Mutating a minibinder against a Haloarculaceae GNAT acetyltransferase

An exposed valine was the landmark of this site on a GNAT family acetyltransferase from Haloarculaceae. It sat on a helix, in a greasy patch bordered by charged side chains, facing a 64-residue minibinder. All structures and outcomes here were computed, so every binding effect is a prediction rather than a measurement.

Target sequence: MEITTGTVDDVDAVVDQWVSLARGQREYDSHIAPERNRATVREATLRRIVADELLVAREDGELAGFVMFTVESGQYEQDVQRGVVQNLYVAPPYRRQGIGTRLLAATEERFADSGVDRVALNVMAANEDARRFYRRHGYEPHRVELEKPVESDTL

Starting binder: SDDDDADDDAAINELLMEVLAQGGTAAALMRFLRRYGDRMTPDKRKLVMMFIEVALEQEYERRQ

This is the structural model for those sequences.
Amino acid sequence: MEITTGTVDDVDAVVDQWVSLARGQREYDSHIAPERNRATVREATLRRIVADELLVAREDGELAGFVMFTVESGQYEQDVQRGVVQNLYVAPPYRRQGIGTRLLAATEERFADSGVDRVALNVMAANEDARRFYRRHGYEPHRVELEKPVESDTL
Amino acid sequence: SDDDDADDDAAINELLMEVLAQGGTAAALMRFLRRYGDRMTPDKRKLVMMFIEVALEQEYERRQ
């Protein structure tokens, strides 16, 4: 198993795995349309490649997983620099082999080398396995997103 | 030794990031490819061409 910086030759495989990730997130009540976002994700993947912000894990030439990340920028000045893990995915046949841990560790190393002070990410609330995974790696809740349906009385 | 190609690729990548930060329109990316294409690695050229395809598709969709 080898982790490398993503290149243009990885784009199609990464986009396919992103769609699989998005489909799986529907189980946890994600509102993201998987297939309809393929073109958007292709552009996002290309932007990550330009910035060296895509890592891929390959085993026997097959894409086992990927991680996209970026250094946070915003309109408000902050007293810390944050790195954001946007997506981390390991395909089902390759799970429970430590690949997710190794992708995350490689990302954190890249952030440390870039002078990042904190690493942030979002996890679907219902995804207990992912929440446990990140807690095991030192991540703690920082911000909570809440939602509720809008009631309609315009029948 | 001659390592001008490695220096060129890093410099071209920074310029590409600037074009993308300014929106990355099809016109801007085509001008970028025309100006720097001969100095790009094959992978970089393929990357820029893929960006142009995406930009053109998005611009076409806005006209529909």
């Amino acid at each position: 198993m080898e982790i490398t910086t993503g290149t243009v030759d990885d784009v199609d495989a990464v986009v396919d795995q992103w769609v699989s990730l998005a489909r799986g997130q529907r189980e946890y009540d994600s509102h993201i349309a998987p297939e309809r976002n393929r073109a958007t994700v292709r552009e996002a993947t290309l932007r990550r490649i330009v910035a060296d912000e895509l890592l891929v894990a390959r085993e026997d030439g097959e894409l086992a997983g990927f991680v996209m990340f970026t250094v946070e920028s915003g309109q408000y000045e902050q007293d810390v620099q944050r790195g954001v893990v946007q997506n981390l995915y390991v395909a089902p046949p390759y799970r429970r082999q430590g690949i997710g841990t190794r992708l995350l560790a490689a990302t954190e190393e890249r952030f440390a080398d870039s002078g990042v002070d904190r690493v942030a990410l979002n996890v679907m609330a219902a995804n207990e396995d992912a929440r446990r995974f990140y807690r095991r790696h030192g991540y703690e809740p920082h911000r909570v997103e809440l939602e509720k349906p809008v009631e309609s009385d315009t029948l | 030794s001659d390592d001008d190609d490695a220096d060129d690729d890093a410099a071209i990548n920074e310029l590409l990031m600037e074009v993308l930060a300014q929106g990355g329109t099809a016109a801007a990316l085509m001008r970028f490819l025309r100006r720097y294409g001969d100095r790009m690695t094959p992978d970089k050229r393929k990357l820029v061409m893929m960006f142009i395809e995406v930009a053109l598709e998005q611009e076409y969709e806005r006209r529909q």

That valine was the target's Val50, and its patch included Val8, Leu46 and Ile49, with Asp9, Glu43 and Arg47 around the rim. The binder's first helix supplied positions 13 to 20, and its third helix positions 43 to 58. Each candidate was compared with the parent sequence, meaning the best design up to that point.

The first candidate was p.Asn13Arg. The binder's Asn13 hydrogen-bonded to the backbone of target Val50. The mutant complex was predicted to be about as tight as the parent's, so the parent stayed. Arginine traded that bond for a salt bridge with target Asp52, apparently an even exchange.

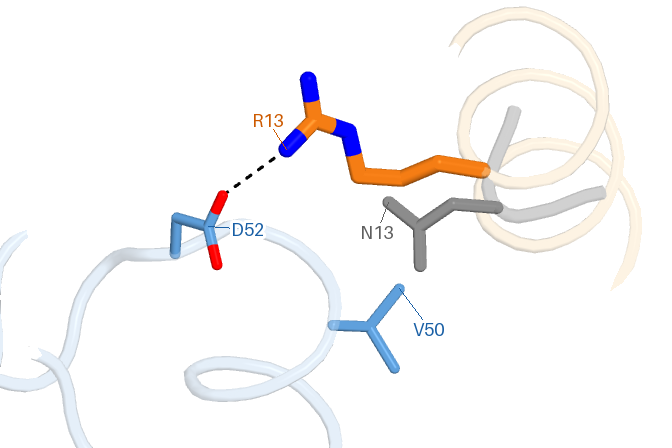
The p.Asn13Arg mutation near target Val50 and Asp52, with the old side chain gray, the new one orange and target residues blue. These views use one predicted model apiece and draw its polar contacts as dashes; a bond that most other predictions lack is treated as absent in the text.

Next came p.Leu20Phe + p.Phe51Met. The binder's Leu20 touched target Val50 and made a backbone hydrogen bond to Arg47, while its Phe51 lay against target Leu46, Arg47 and Val50. This binder was predicted to hold on more loosely. It could not be placed reliably on the target, so neither the new contacts nor each mutation's share could be read.

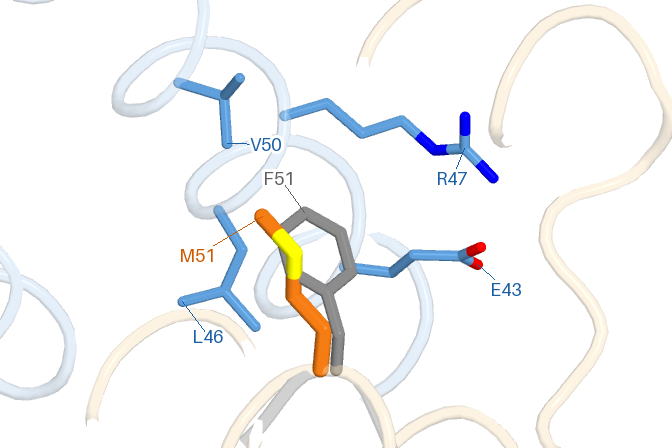
The p.Phe51Met mutation with target Glu43, Leu46, Arg47 and Val50.

On its own, p.Phe51Trp enlarged the ring covering target Leu46, Arg47 and Val50. Predicted binding was weaker, again without a trustworthy placement. The indole may have been too bulky for a space that accommodated a phenyl ring.

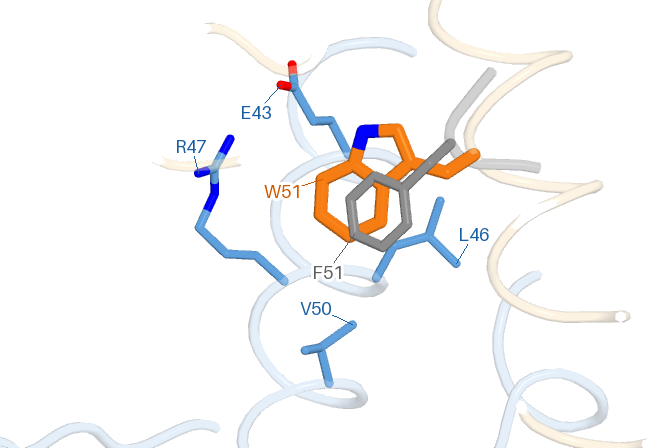
The p.Phe51Trp mutation with target Glu43, Leu46, Arg47 and Val50.

In p.Leu20Phe + p.Lys46Ser, the leucine beside target Val50 changed along with a lysine that leaned on target Val8 and paired with Asp9. The combination lowered predicted affinity and left the binding geometry uncertain. Serine could not have kept the salt bridge, but Phe20 had now appeared in two weaker candidates, so either mutation could have been responsible.

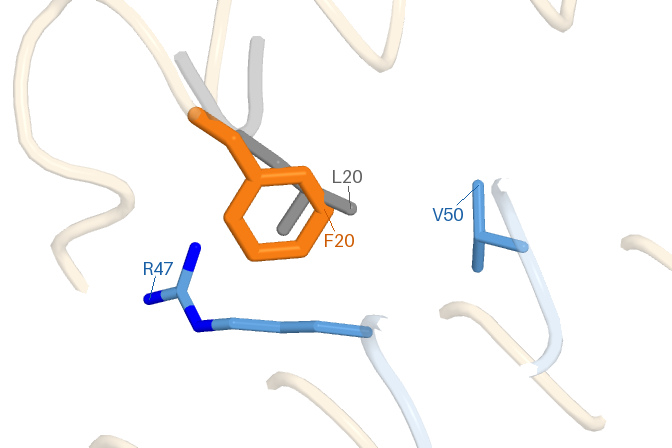
The p.Leu20Phe mutation with target Arg47 and Val50.

The p.Leu47Met candidate altered a binder leucine nestled among target Val8, Leu46, Ile49 and Val50. Its predicted binding was judged equivalent, and it was not kept. Methionine lost target Leu46 but retained the rest, suggesting that another hydrophobic side chain of similar size could do the job.

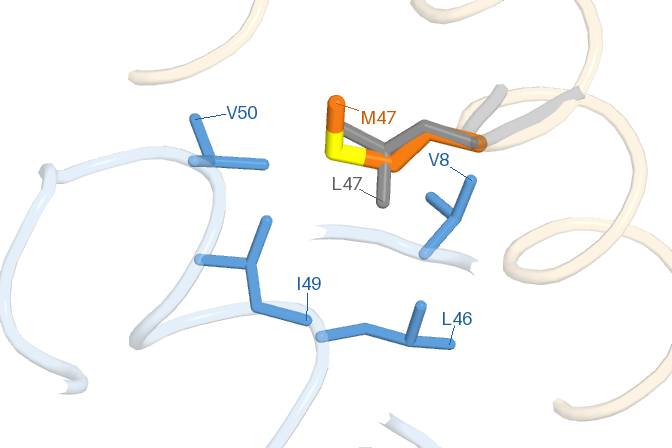
The p.Leu47Met mutation with target Val8, Leu46, Ile49 and Val50.

With p.Lys46Arg, the binder lysine touching target Val8 and Asp9 became a larger base. This was binding-neutral in the prediction, leaving the parent unchanged. Arginine preserved both interactions, and the binder's Asp43 also met target Val8. A long chain with a positive tip seemed sufficient in either form.

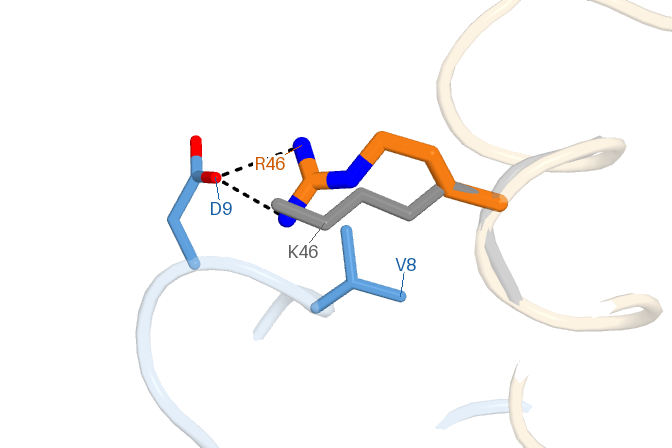
The p.Lys46Arg mutation with target Val8 and Asp9.

Then p.Met50Ala shortened a binder methionine that reached target Val8, Val11 and Leu46. The complex was predicted to be tighter, and this became the parent sequence. Alanine touched only target Leu46. Lost contacts did not explain a gain, although the methionine may have been crowding the interface.

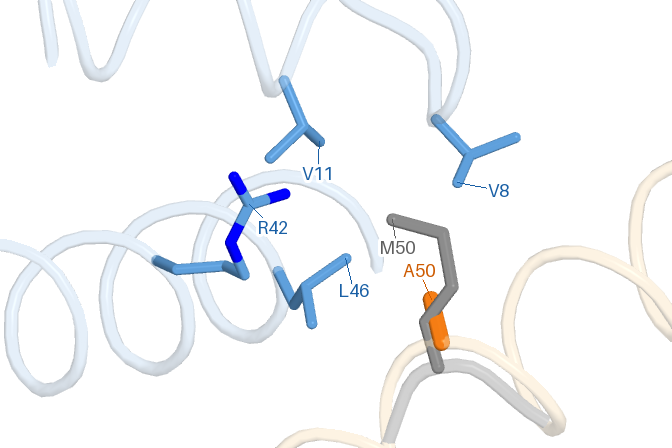
The p.Met50Ala mutation with target Val8, Val11, Arg42 and Leu46.

The following candidate was p.Met17Lys + p.Asp43Gln. The binder's Met17 rested on target Val50, and its Asp43 grazed target Val8, having sat near the like-charged target Asp9 in the starting design. This binder was predicted to hold on more tightly, so both mutations were carried forward. Lys17 still touched Val50, while Gln43 hydrogen-bonded to Asp9. Replacing an acid with a hydrogen-bond donor there was a plausible benefit, but neither mutation was tested alone.

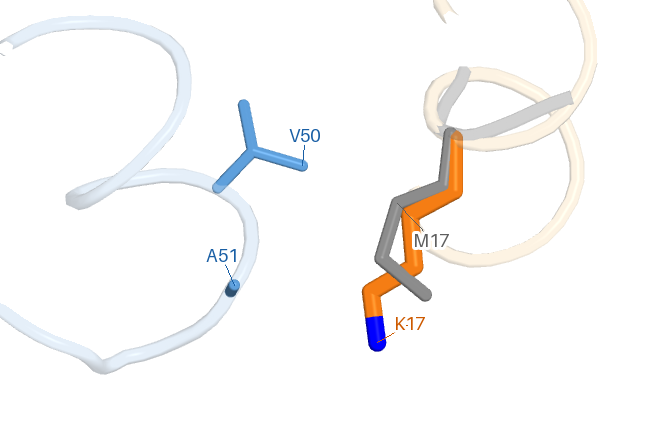
The p.Met17Lys mutation with target Val50 and Ala51.

With p.Val54Glu, an acid replaced the binder valine lying against target Arg42 and Glu43. Predicted binding was much weaker. The glutamate formed a salt bridge with Arg42 but also pressed against Glu43, and repulsion plus the cost of partly burying a charge probably outweighed the new pairing.

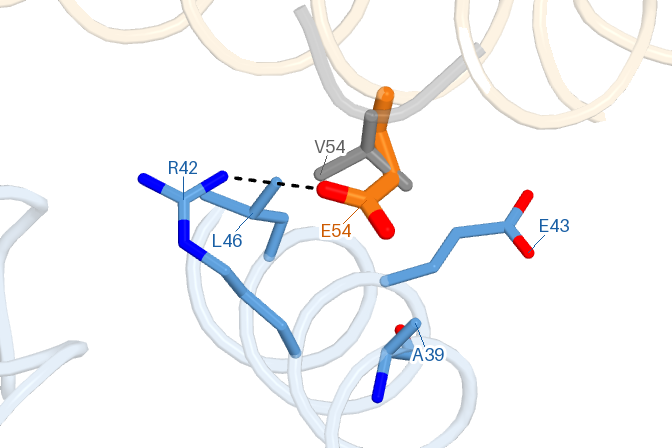
The p.Val54Glu mutation with target Ala39, Arg42, Glu43 and Leu46.

The p.Lys17Trp candidate put a large ring where the binder's lysine met target Val50. It lowered predicted affinity. Tryptophan spread over target Arg47, Val50 and Ala51, but binder Leu20 lost Val50 and binder Gln58 lost its hydrogen bond to target Glu43. The bulk may have nudged the binder out of its seat.

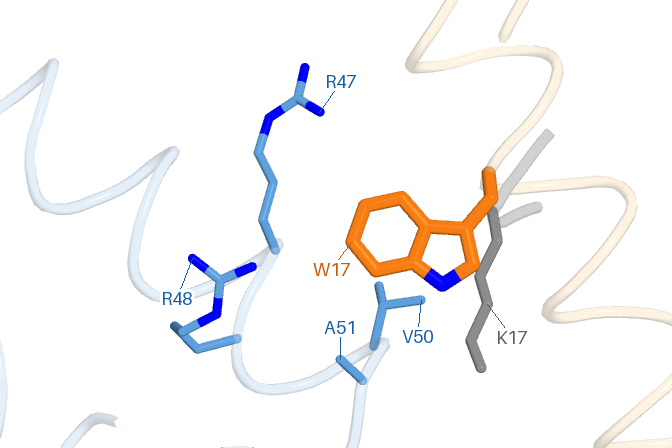
The p.Lys17Trp mutation with target Arg47, Arg48, Val50 and Ala51.

In p.Lys17Leu + p.Leu20Met, both binder residues had touched target Val50, with Leu20 also contacting Arg47. Predicted binding was judged far worse. Leu17 added target Ala51, and Met20 stayed against Arg47 and Val50, but its backbone hydrogen bond to Arg47 disappeared, as did the bond from binder Gln58 to target Glu43. Those losses may have mattered, though they could not be pinned on one mutation.

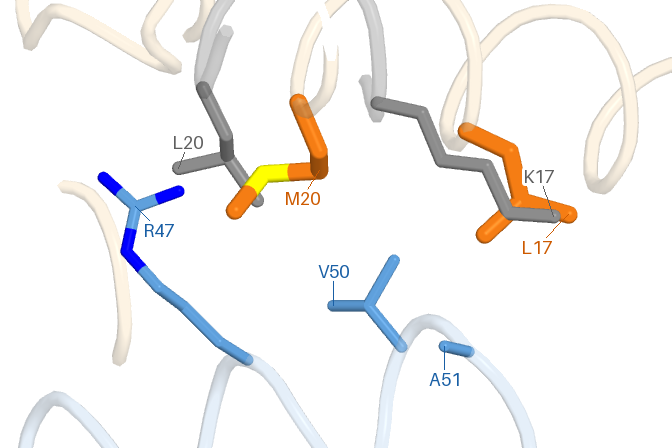
The p.Lys17Leu + p.Leu20Met mutations with target Arg47, Val50 and Ala51.

Next, p.Leu47Ser + p.Val54Leu changed the binder leucine in the target's greasy patch and the valine beside target Arg42 and Glu43. The pair was a predicted loss for binding. Ser47 only skimmed the patch, and Leu54 touched target Glu43 and Leu46. Binder Asn13 and Gln43 lost their hydrogen bonds, Lys17 moved from target Val50 to Ala51 and Glu53, and binder Gly23 gained a backbone bond to target Arg47. Poorer hydrophobic filling was a likely cause, though it was not isolated.

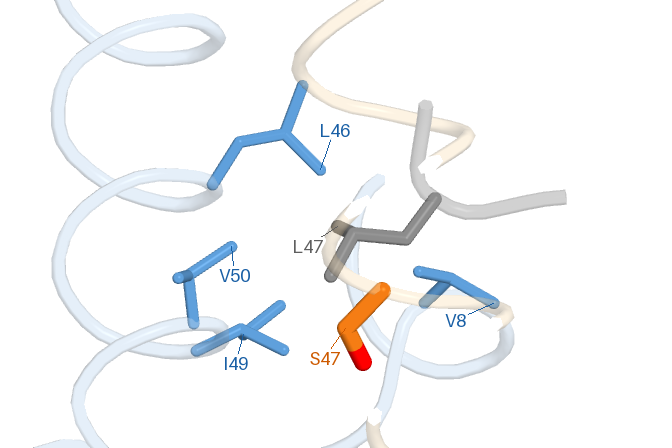
The p.Leu47Ser mutation with target Val8, Leu46, Ile49 and Val50.

The p.Gly37Glu + p.Asp38Pro candidate changed two residues in the binder's second helix that had no consistent contact with the target. Its complex was predicted to be tighter, and it became the parent sequence. Neither new residue engaged the target. Binder Leu16 lost target Val50, binder Leu47 lost target Leu46, and binder Leu20 lost its backbone bond to target Arg47. The contacts therefore offered no explanation, though an effect on the binder's own fold was possible.

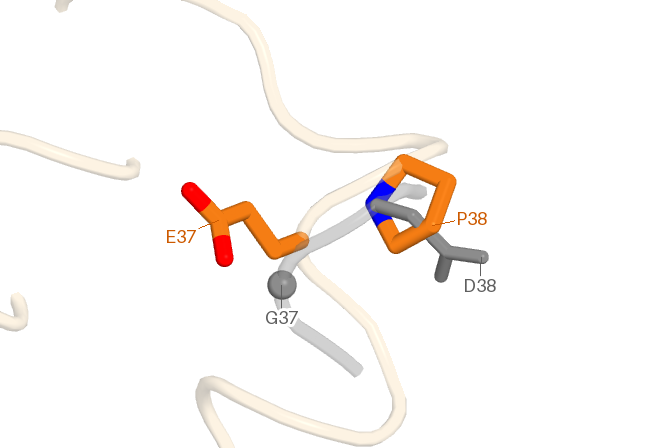
The p.Gly37Glu + p.Asp38Pro mutations, with no target residue near enough to draw.

In p.Asn13Arg + p.Phe51Leu, the binder gave up the asparagine bonded to target Val50 and the ring covering target Leu46, Arg47 and Val50. It was predicted to hold on more loosely. Arg13 paired with target Asp52, while Leu51 reached only Leu46. Binder Leu16 and Leu20 regained contacts, and Lys17 left Val50. Since Arg13 alone had been neutral, reduced coverage at binder position 51 was the likelier cause, although the parent had changed since then.

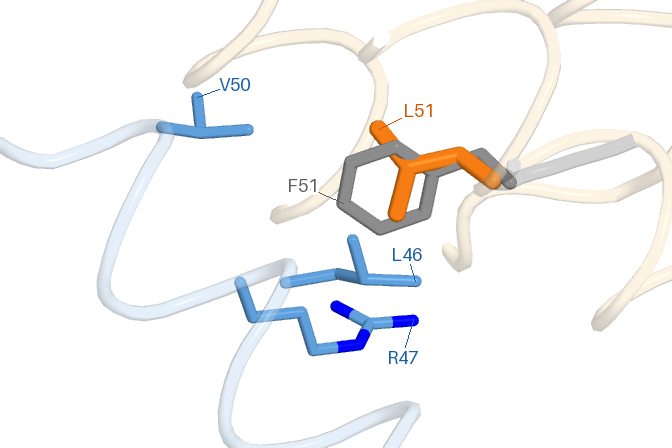
The p.Phe51Leu mutation with target Leu46, Arg47 and Val50.

Another candidate, p.Asn13Arg + p.Thr25Ser, replaced the same hydrogen-bonding asparagine and a binder loop threonine with no lasting target contact. Predicted binding was much weaker. Arg13 touched target Val50 and paired with Asp52, while Ser25 still had no steady partner. These contacts did not explain the drop. The loop may have been disturbed, or arginine may have suited this parent less well.

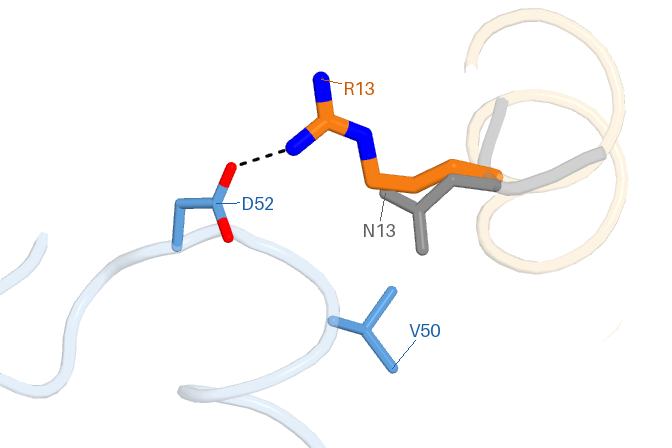
The p.Asn13Arg mutation with target Val50 and Asp52.

The p.Leu47Glu mutation put a charge on the binder where leucine met target Val8, Ile49 and Val50. It sharply lowered predicted affinity. The binder adopted a different orientation, and Glu47 had no stable target contact. Burying a carboxylate in that patch was probably too costly, consistent with methionine having been tolerated there.

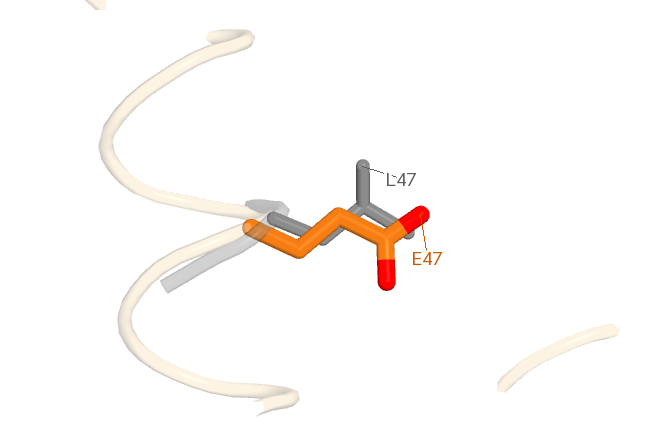
The p.Leu47Glu mutation, with the old binder overlaid on the new pose and no target residue near enough to draw.

With p.Gln58Leu, a hydrocarbon replaced the binder amide that hydrogen-bonded to target Glu43. Predicted binding was judged far worse. The binder docked differently, with Leu58 against target Arg47 and Val50. The hydrogen bond may have helped set the original orientation, while leucine offered a competing way to cover the patch.

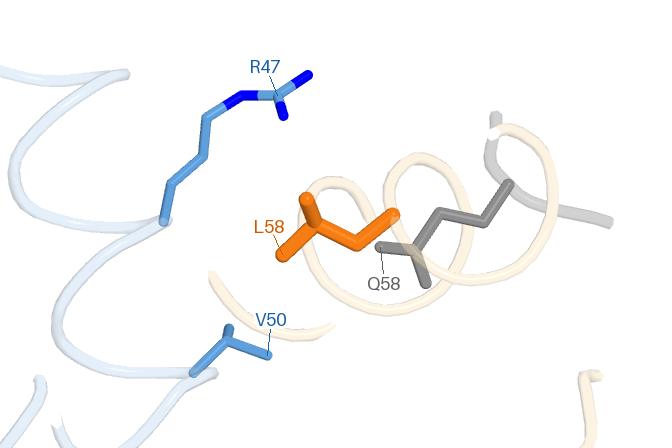
The p.Gln58Leu mutation with target Arg47 and Val50, the old binder overlaid on the new pose.

The best design overall carried p.Met17Lys + p.Gly37Glu + p.Asp38Pro + p.Asp43Gln + p.Met50Ala. It was predicted to bind far better than the starting binder, with a confidently modelled interface.

Final binder: SDDDDADDDAAINELLKEVLAQGGTAAALMRFLRRYEPRMTPQKRKLVMAFIEVALEQEYERRQ

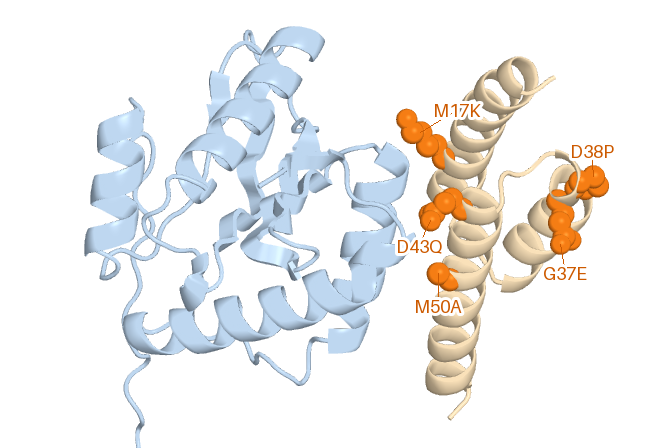
The final complex, with the target pale blue, the binder pale orange and side chains that differ from the start as orange spheres.

For this target, the predictions favored a well-fitted hydrophobic center. On the binder, that meant leucine or methionine at 47 against target Val8, Ile49 and Val50, phenylalanine at 51 over target Leu46, Arg47 and Val50, and a small alanine at 50. Binder Leu20 and Lys17 completed the cover of Val50, and Val54 lay against target Glu43.

At the rim, they favored polar partners for the target's acids: binder Gln58 for Glu43, and Gln43 plus lysine or arginine at 46 for Asp9. Binder Asn13 secured the backbone of target Val50, while Glu37 and Pro38 helped as a pair from outside the interface. The predictions argued against glutamate at binder positions 47 or 54, tryptophan at 17 or 51, and leucine at 58. An added salt bridge or a wider hydrophobic contact was not enough by itself to improve predicted binding.